Scientist: A tryptophan sits in a loop at this site on the target, a Lar family restriction alleviation protein. The binder is an antibody Fv.

Target: MKPMMNDDGLLECPFCGGISAYKDYCHHRSMHNVACGDCGCGTDEWLYEEGAVKSWNTRNGHLYTADDYKQDAVERANGL

Starting design: VH: EVQLVQSGAEVKKPGESLKISCQAFGYTFTDYFIEWIRQMPGQGLEWIGLIDPEYSYANYNENFKGQATLSADKSSSTAYLQWSSLKASDTAMYFCARRTYHYDDDEDNKYWGQGTMVTVSS VL: DVVMTQTPLSLPVTPGEPASISCTSGQSSHKSILSFFLHWYLQKPGQSPKLLIYKASNRASGVPDRFSGSGSGTDFTLKISRVEAEDVGVYFCSQDQKLPFTFGQGTKLEIK

Predicted starting complex, target first:
Amino acid sequence: MKPMMNDDGLLECPFCGGISAYKDYCHHRSMHNVACGDCGCGTDEWLYEEGAVKSWNTRNGHLYTADDYKQDAVERANGL
Amino acid sequence: EVQLVQSGAEVKKPGESLKISCQAFGYTFTDYFIEWIRQMPGQGLEWIGLIDPEYSYANYNENFKGQATLSADKSSSTAYLQWSSLKASDTAMYFCARRTYHYDDDEDNKYWGQGTMVTVSS
Amino acid sequence: DVVMTQTPLSLPVTPGEPASISCTSGQSSHKSILSFFLHWYLQKPGQSPKLLIYKASNRASGVPDRFSGSGSGTDFTLKISRVEAEDVGVYFCSQDQKLPFTFGQGTKLEIK
């Protein structure tokens, strides 16, 4: 049930399921967002990158973090 | 020591314009945002906007677009708030404040100017 | 705009007694992470606002431990375990999650 998280710590896209999400920065506005590299959907602009990341990584009111995925890495290493 | 020093109190008539200064001391001016907040008598706080003095890009509260203009002068380490066509309802204390570029540095957001009282009356 | 609603707006307190102030956000698409962007300020008479609590529960440097913040989702509370005369002023909650940043209406704490 847990969404996939890519190597940049960003969840799969909630609209297309792609894993190409990336952190973006608009120099002219000094604002951050996260966007999907496949379909182009993204978060609102945030003054702080961490806000954009938290916004992207929240699904149904639950904030996913790297800690949620540490056990998955352990299980893969042990062949579970 | 970090300090923001604002220009003095002003008395204006309706329809006049305003330019308030906020001069920064004790830190590298282009390493932080400058925010502007106003407080009407009797009073809530209203966020006006912020400026990135490195790039001179400003973000505005939509309620004040067309009235407020933010600018910054790197050479004098000074931010400015301009307000066009003042109304009596623009009577307020106007504050500048330093805002960190970095999410984890919230305690660097504690530095406010002393305020500039602006009174608009006929 | 995210509307921040404080209660009470006026808070007369006998010195030495506790005080509690509530801050509730209006509708927000990001309510589950609002605590990361919820802060409290104290404006003493004749002064600029000063940061008191940041990220819902962290005391700013120099703030006495009689002040504490808590809450999650849309509902947040500032508590003063034992009010002192120097605590007089107006308390504001604020959010810096979404532009425009917004403040609660303020709670005026007074000694009675």
């Amino acid at each position: 049930m847990k969404p996939m998280m890519n190597d940049d710590g960003l969840l799969e896209c909630p609209f297309c399921g792609g894993i190409s999400a990336y952190k973006d920065y608009c120099h002219h506005r000094s604002m951050h967002n996260v966007a999907c590299g496949d379909c182009g959907c993204g978060t609102d602009e945030w003054l702080y990158e961490e806000g954009a990341v938290k916004s992207w990584n929240t699904r149904n009111g639950h904030l996913y973090t790297a800690d949620d995925y540490k056990q998955d890495a352990v299980e893969r290493a042990n062949g579970l | 020591e970090v300090q923001l020093v604002q220009s003095g109190a002003e008395v204006k008539k309706p329809g006049e314009s305003l330019k308030i200064s906020c001069q920064a001391f004790g830190y590298t001016f282009t390493d932080y945002f400058i925010e502007w907040i106003r407080q009407m008598p009797g009073q809530g706080l209203e966020w006006i906007g912020l400026i990135d003095p490195e790039y001179s890009y400003a973000n505005y509260n939509e309620n004040f677009k067309g009235q407020a203009t933010l600018s910054a002068d790197k050479s004098s380490s000074t931010a400015y708030l301009q307000w066009s066509s003042l109304k009596a309802s623009d009577t307020a204390m106007y504050f500048c404040a330093r805002r960190t570029y970095h999410y984890d540095d919230d305690e660097d957001n504690k530095y406010w100017g002393q305020g500039t009282m602006v009174t608009v009356s006929s | 705009d995210v509307v921040m609603t404080q209660t009470p707006l006026s808070l007369p307190v006998t010195p030495g007694e506790p005080a509690s102030i509530s801050c509730t956000s209006g509708q927000s698409s990001h309510k589950s992470i609002l605590s990361f962007f919820l802060h409290w300020y104290l404006q003493k008479p004749g002064q600029s606002p000063k940061l008191l609590i940041y990220k819902a529960s962290n005391r700013a440097s120099g703030v006495p431990d009689r002040f504490s913040g808590s809450g999650s989702g849309t509902d947040f509370t500032l508590k003063i375990s034992r009010v002192e005369a120097e605590d007089v002023g107006v308390y504001f909650c604020s959010q810096d999650q979404k532009l425009p940043f917004t403040f609660g209406q303020g709670t005026k704490l007074e000694i009675k």

What surrounds that tryptophan?

Colleague: Light H30, I33, F37 and Q97 lie against the target's W46, while neighboring L47 meets both chains. Residues marked heavy or light are the binder's, numbered sequentially along each chain; the rest are the target's. All structures and outcomes here come from computation, not experiment.

Scientist: Take heavy Y55E + Y103S. Heavy Y55 has no steady contact, and heavy Y103 rests on Y48, E50 and K54.

Colleague: No real change is expected, so the starting design remains the parent. The glutamate reaches H27, the serine hydrogen-bonds to E50, and light K55 forms a salt bridge with E50. Heavy N59 loses its bond to the R29 backbone, perhaps offsetting those gains.

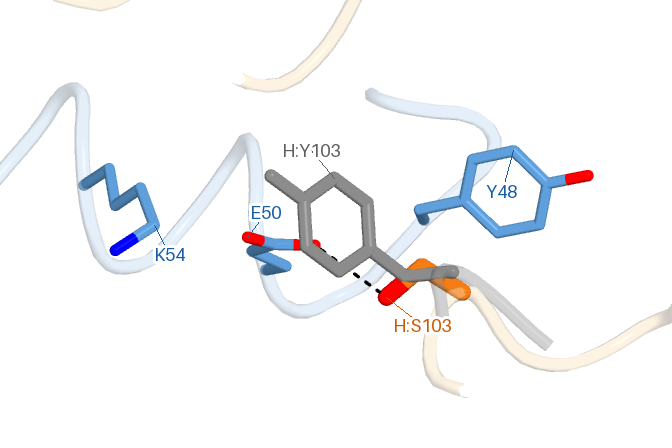
Heavy Y103S beside Y48, E50 and K54, with the old side chain gray, the new one orange and target residues blue. Throughout, dashed lines are the polar contacts of just the one model drawn; the text counts only contacts that most of the models share.

Scientist: What about heavy D52P + light F36H + light F101Y? Heavy D52 hydrogen-bonds to S30, light F36 covers K54 and L63, and light F101 touches L47.

Colleague: That is expected to hurt badly, and no reliable pose emerges. Proline cannot make the aspartate's bond, and both phenylalanine sites become more polar. Any of these could be responsible.

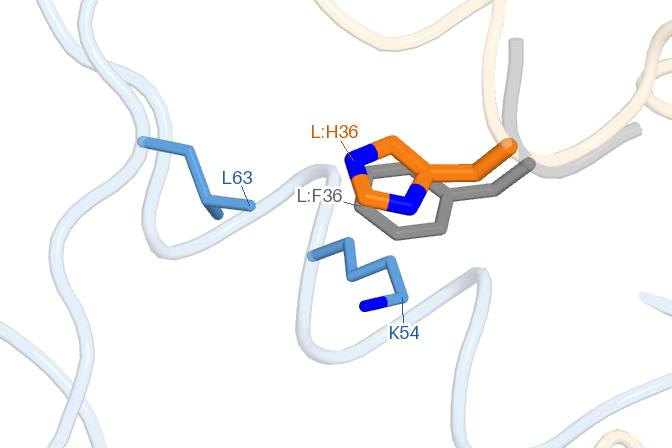
Light F36H near K54 and L63.

Scientist: And heavy D104E + light L38I? Heavy D104 lies near the similarly charged E50; light L38 has no stable target contact.

Colleague: This candidate is expected to hurt. The glutamate still faces E50 and the isoleucine gains nothing, so the contacts don't explain the decline.

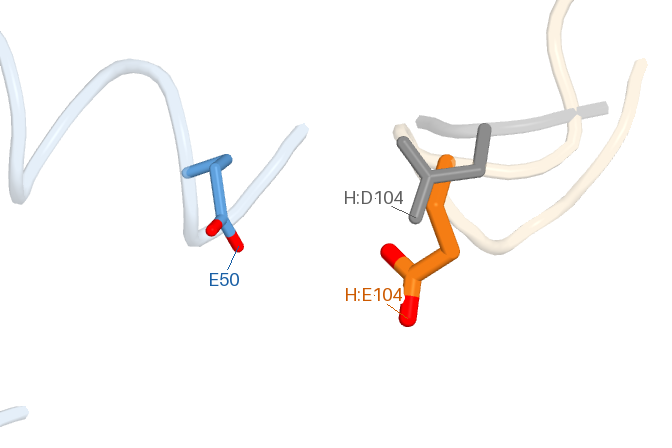
Heavy D104E near E50.

Scientist: Heavy L50 sits against L47, and light S32 against G61. How does heavy L50V + light S32L fare?

Colleague: It is expected to hurt severely, leaving no trustworthy pose. The shorter valine may leave a gap beside L47, though the mutations can't be separated here.

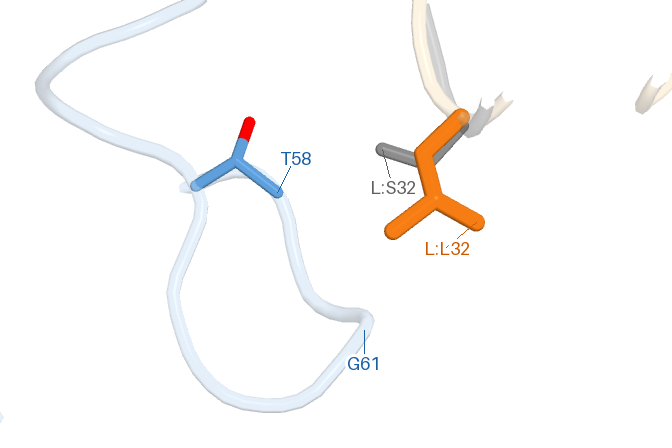
Light S32L near T58 and G61.

Scientist: Consider heavy D52Y + heavy R99K + light Q97L. The original residues bond to S30, bond to Y48 and touch W46, respectively.

Colleague: Together they are expected to hurt. The tyrosine only grazes S30, the lysine leans on L47 and Y48, and the leucine stays on W46. Light K98 gains a salt bridge to D44, but light F37 leaves W46. Losing both hydrogen bonds is a plausible cost.

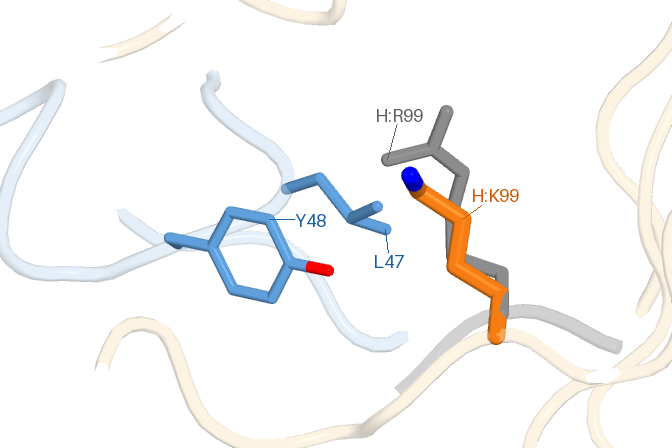
Heavy R99K beside L47 and Y48.

Scientist: What of heavy H102I + light S32W + light Q97Y? Heavy H102 brushes Y48, light S32 meets G61, and light Q97 meets W46.

Colleague: This set is also expected to hurt. The tryptophan spans T58 and G61, the other two keep their partners, and heavy D104 is no longer close to E50. Nothing there explains the loss, although the bulky rings might fit awkwardly.

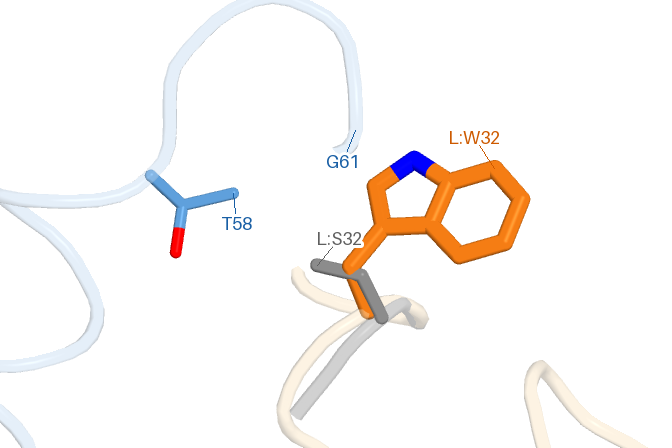
Light S32W near T58 and G61.

Scientist: Then heavy F33L + T100D? Heavy F33 covers S30 and L47, and the backbone of heavy T100 bonds to Y48.

Colleague: The pair is expected to hurt. The backbone bond survives, but leucine reaches only L47. Reduced coverage may matter, as may another negative charge near the acidic E50 region.

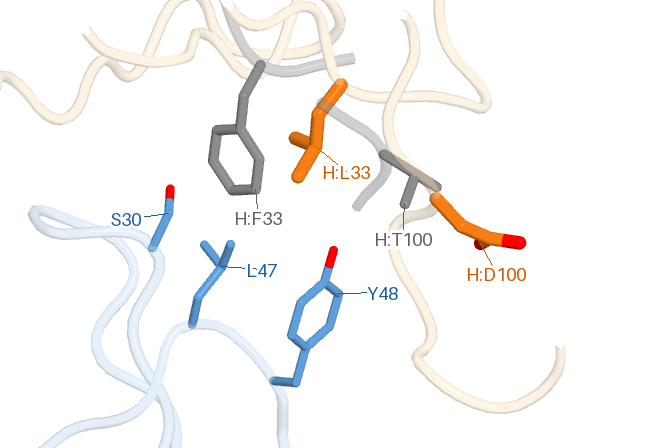
Heavy F33L + T100D with S30, L47 and Y48.

Scientist: Suppose we pair heavy Y103S + light Q97M. The tyrosine lies across Y48, E50 and K54, the glutamine on W46.

Colleague: That is expected to help, and it becomes the parent. Serine hydrogen-bonds to E50 and methionine lies on W46. Heavy T100 and light F37 settle against Y48, with light F37 also trading W46 for E50, while light S32 loosens from G61. Flexible, nonpolar methionine may suit the indole ring. The serine gave no net gain earlier, but it had a different partner, so credit remains shared.

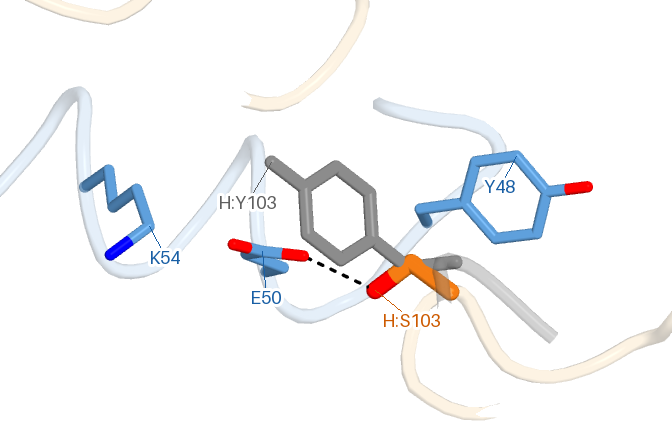
Heavy Y103S beside Y48, E50 and K54.

Scientist: On that parent, what does heavy Y101W + light F37V do? Heavy Y101 skims Y48; light F37 contacts Y48, E50 and G51.

Colleague: It is expected to hurt greatly, with no dependable pose. Valine probably cannot fill the ring's space against little G51, and the tryptophan could also crowd its own loop.

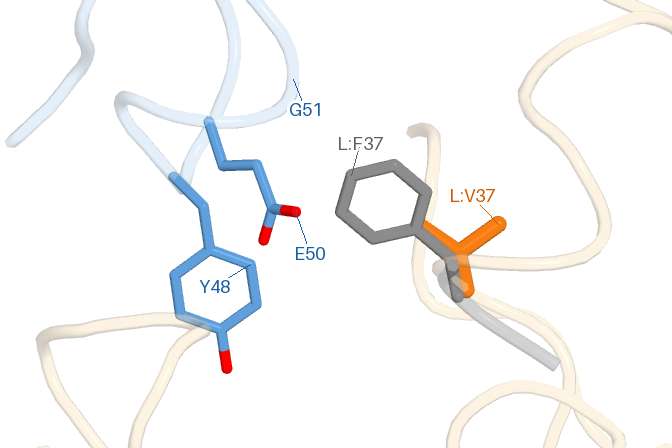
Light F37V near Y48, E50 and G51.

Scientist: How about heavy Y55E + light S32L? Heavy Y55 now touches H27, and light S32 scarcely reaches T58 and G61.

Colleague: These are expected to help, and both carry forward. Glutamate keeps the H27 contact, possibly suiting the polar histidine, while leucine extends over G61 and H62. Since this leucine can be accommodated, heavy L50V looks the likelier cause of the earlier collapse, though the parent was different.

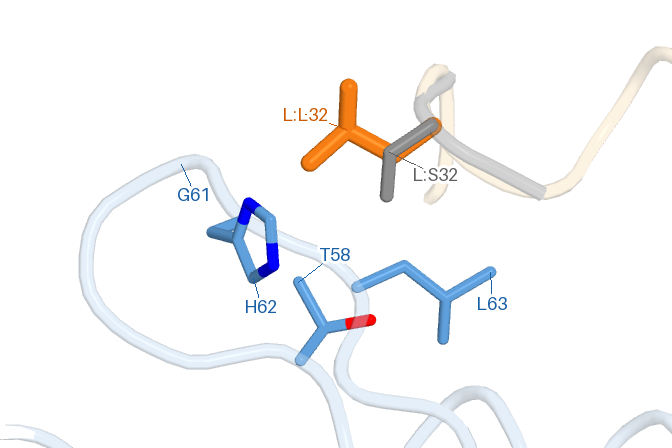
Light S32L among T58, G61, H62 and L63.

Scientist: Heavy R99 both bonds to and rests on Y48, and light F36 covers K54 and L63. What about heavy R99W + light F36I?

Colleague: They are expected to hurt heavily, and the model finds no convincing pose. Tryptophan lacks arginine's flexible, charged tip, and isoleucine lacks the broad ring. Both positions have featured in losses before, though never alone.

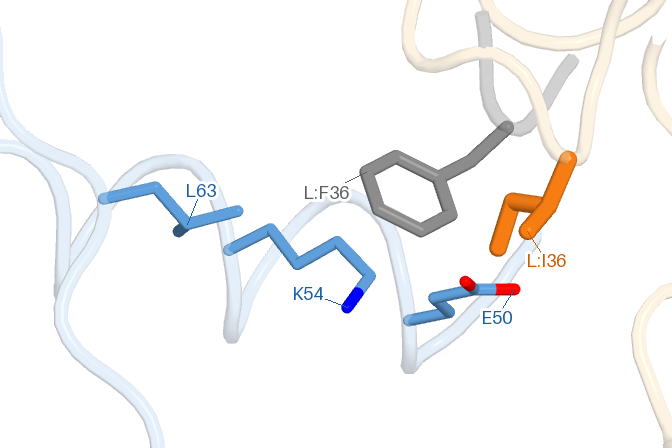
Light F36I laid onto the parent's pose, near E50, K54 and L63.

Scientist: And heavy T100P + heavy N109K + light K55R? Heavy T100 touches Y48 and bonds to it through the backbone, heavy N109 grazes Y48, and light K55 has a salt bridge to E50.

Colleague: This candidate is expected to help and takes over as parent. Proline retains the backbone bond, arginine retains the salt bridge, and the new lysine has no steady contact. With no contacts added, the cause is unclear. Proline may stiffen heavy CDR3, or extra positive charge may complement the nearby acidic residues.

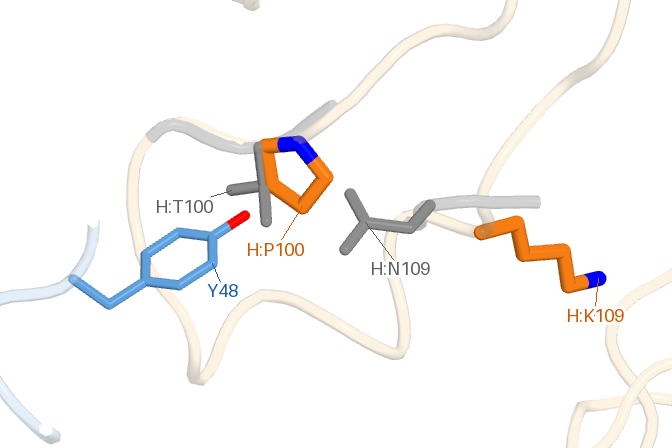
Heavy T100P + N109K with Y48.

Scientist: What happens with heavy Y101V + D104E? Heavy Y101 hardly touches Y48, and heavy D104 now has no steady partner.

Colleague: Little difference is expected, so the parent stays. Valine also skims Y48, and glutamate approaches E50 without an evident penalty. The ring at heavy 101 seems dispensable, which points tentatively to light F37V in that earlier loss.

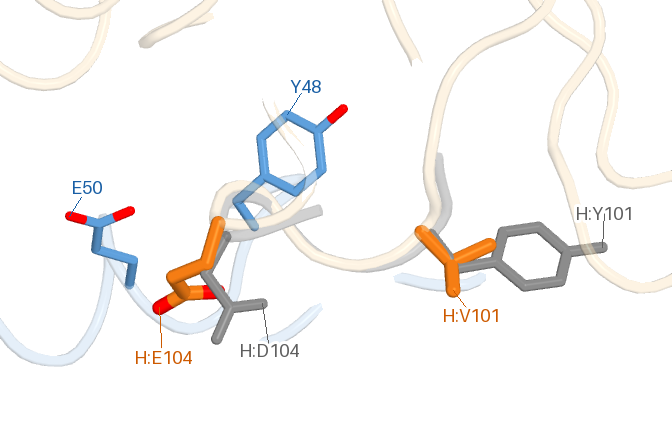
Heavy Y101V + D104E near Y48 and E50.

Scientist: And heavy D104E + light A60F, where neither original residue holds on to the target?

Colleague: The expected effect is neutral, and neither is kept. Both replacements stay clear of the target, presumably leaving the interface undisturbed.

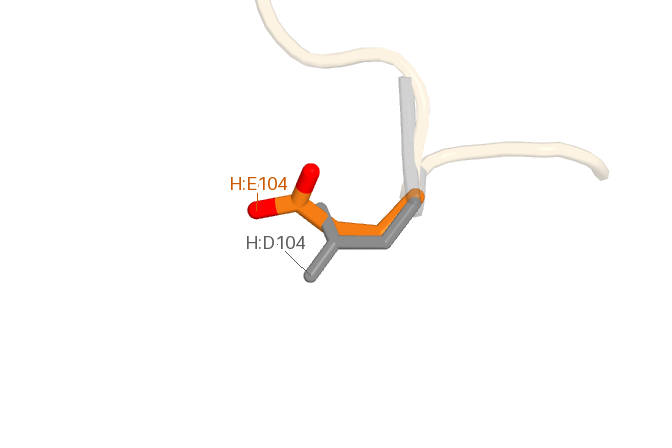
Heavy D104E, with no target residue close enough to draw.

Scientist: Heavy E55 rests on H27 and light M97 on W46. What about heavy E55Y + light M97L?

Colleague: That is expected to hurt. Tyrosine only brushes H27. Leucine remains on W46, but light I33 slips off it and meets S55, while light L32 picks up T58. Branched leucine may disturb the packing around the tryptophan, although the weaker H27 contact could contribute too.

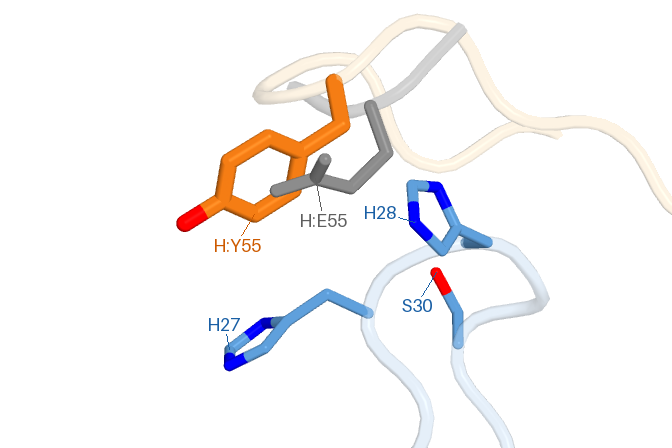
Heavy E55Y near H27, H28 and S30.

Scientist: What about light D96G + K98R? Light D96 makes glancing contact with Y48, and light K98 lies on W46.

Colleague: It is expected to be about even, so the parent stands. Glycine remains marginal to Y48. Arginine keeps W46 and bonds to the E45 backbone, but heavy F33 loses S30, perhaps cancelling the benefit.

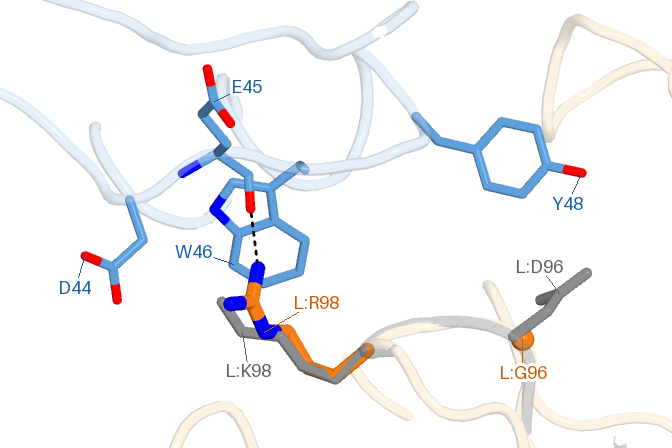
Light K98R + D96G with D44, E45, W46 and Y48.

Scientist: Which design comes out best overall?

Colleague: The one carrying heavy Y55E + T100P + Y103S + N109K and light S32L + K55R + Q97M. It is predicted to bind far better than the start, with a confidently modelled interface.

Final design: VH: EVQLVQSGAEVKKPGESLKISCQAFGYTFTDYFIEWIRQMPGQGLEWIGLIDPEESYANYNENFKGQATLSADKSSSTAYLQWSSLKASDTAMYFCARRPYHSDDDEDKKYWGQGTMVTVSS VL: DVVMTQTPLSLPVTPGEPASISCTSGQSSHKLILSFFLHWYLQKPGQSPKLLIYRASNRASGVPDRFSGSGSGTDFTLKISRVEAEDVGVYFCSQDMKLPFTFGQGTKLEIK

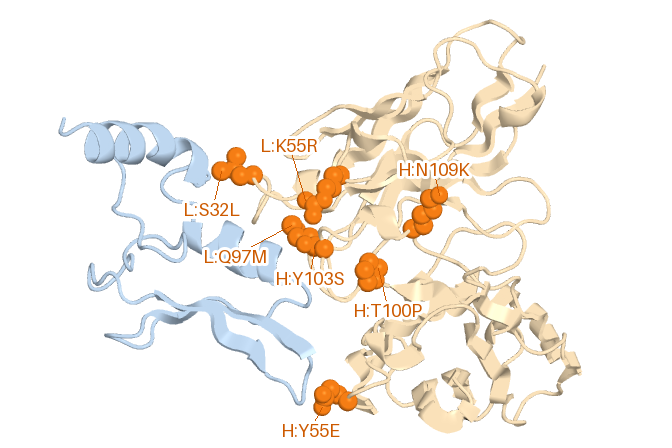
The final complex, with the target pale blue, the binder pale orange and changed side chains as orange spheres.

Scientist: So what does this target want from a binder?

Colleague: The predictions favor close, largely nonpolar packing around W46 and L47. Light H30, I33, M97 and K98 surround the tryptophan, while heavy F33, heavy L50 and light F101 enclose the leucine. Rings at light 36 and 37 cover the helix around G51 and K54, and light L32 extends the contact to G61 and H62.

They also favor specific polar partners: heavy D52 for S30, heavy R99 and the backbone of heavy P100 for Y48, and a small hydroxyl at heavy 103 plus a positive side chain at light 55 for E50. Glutamate at heavy 55 appears to suit H27, while heavy 101 and 104 offer some latitude.

Avoid shrinking the central hydrophobic side chains, giving up the hydrogen bonds to S30 and Y48, or putting leucine or tyrosine at light 97. Every candidate combines mutations, so these preferences at single positions remain inferences.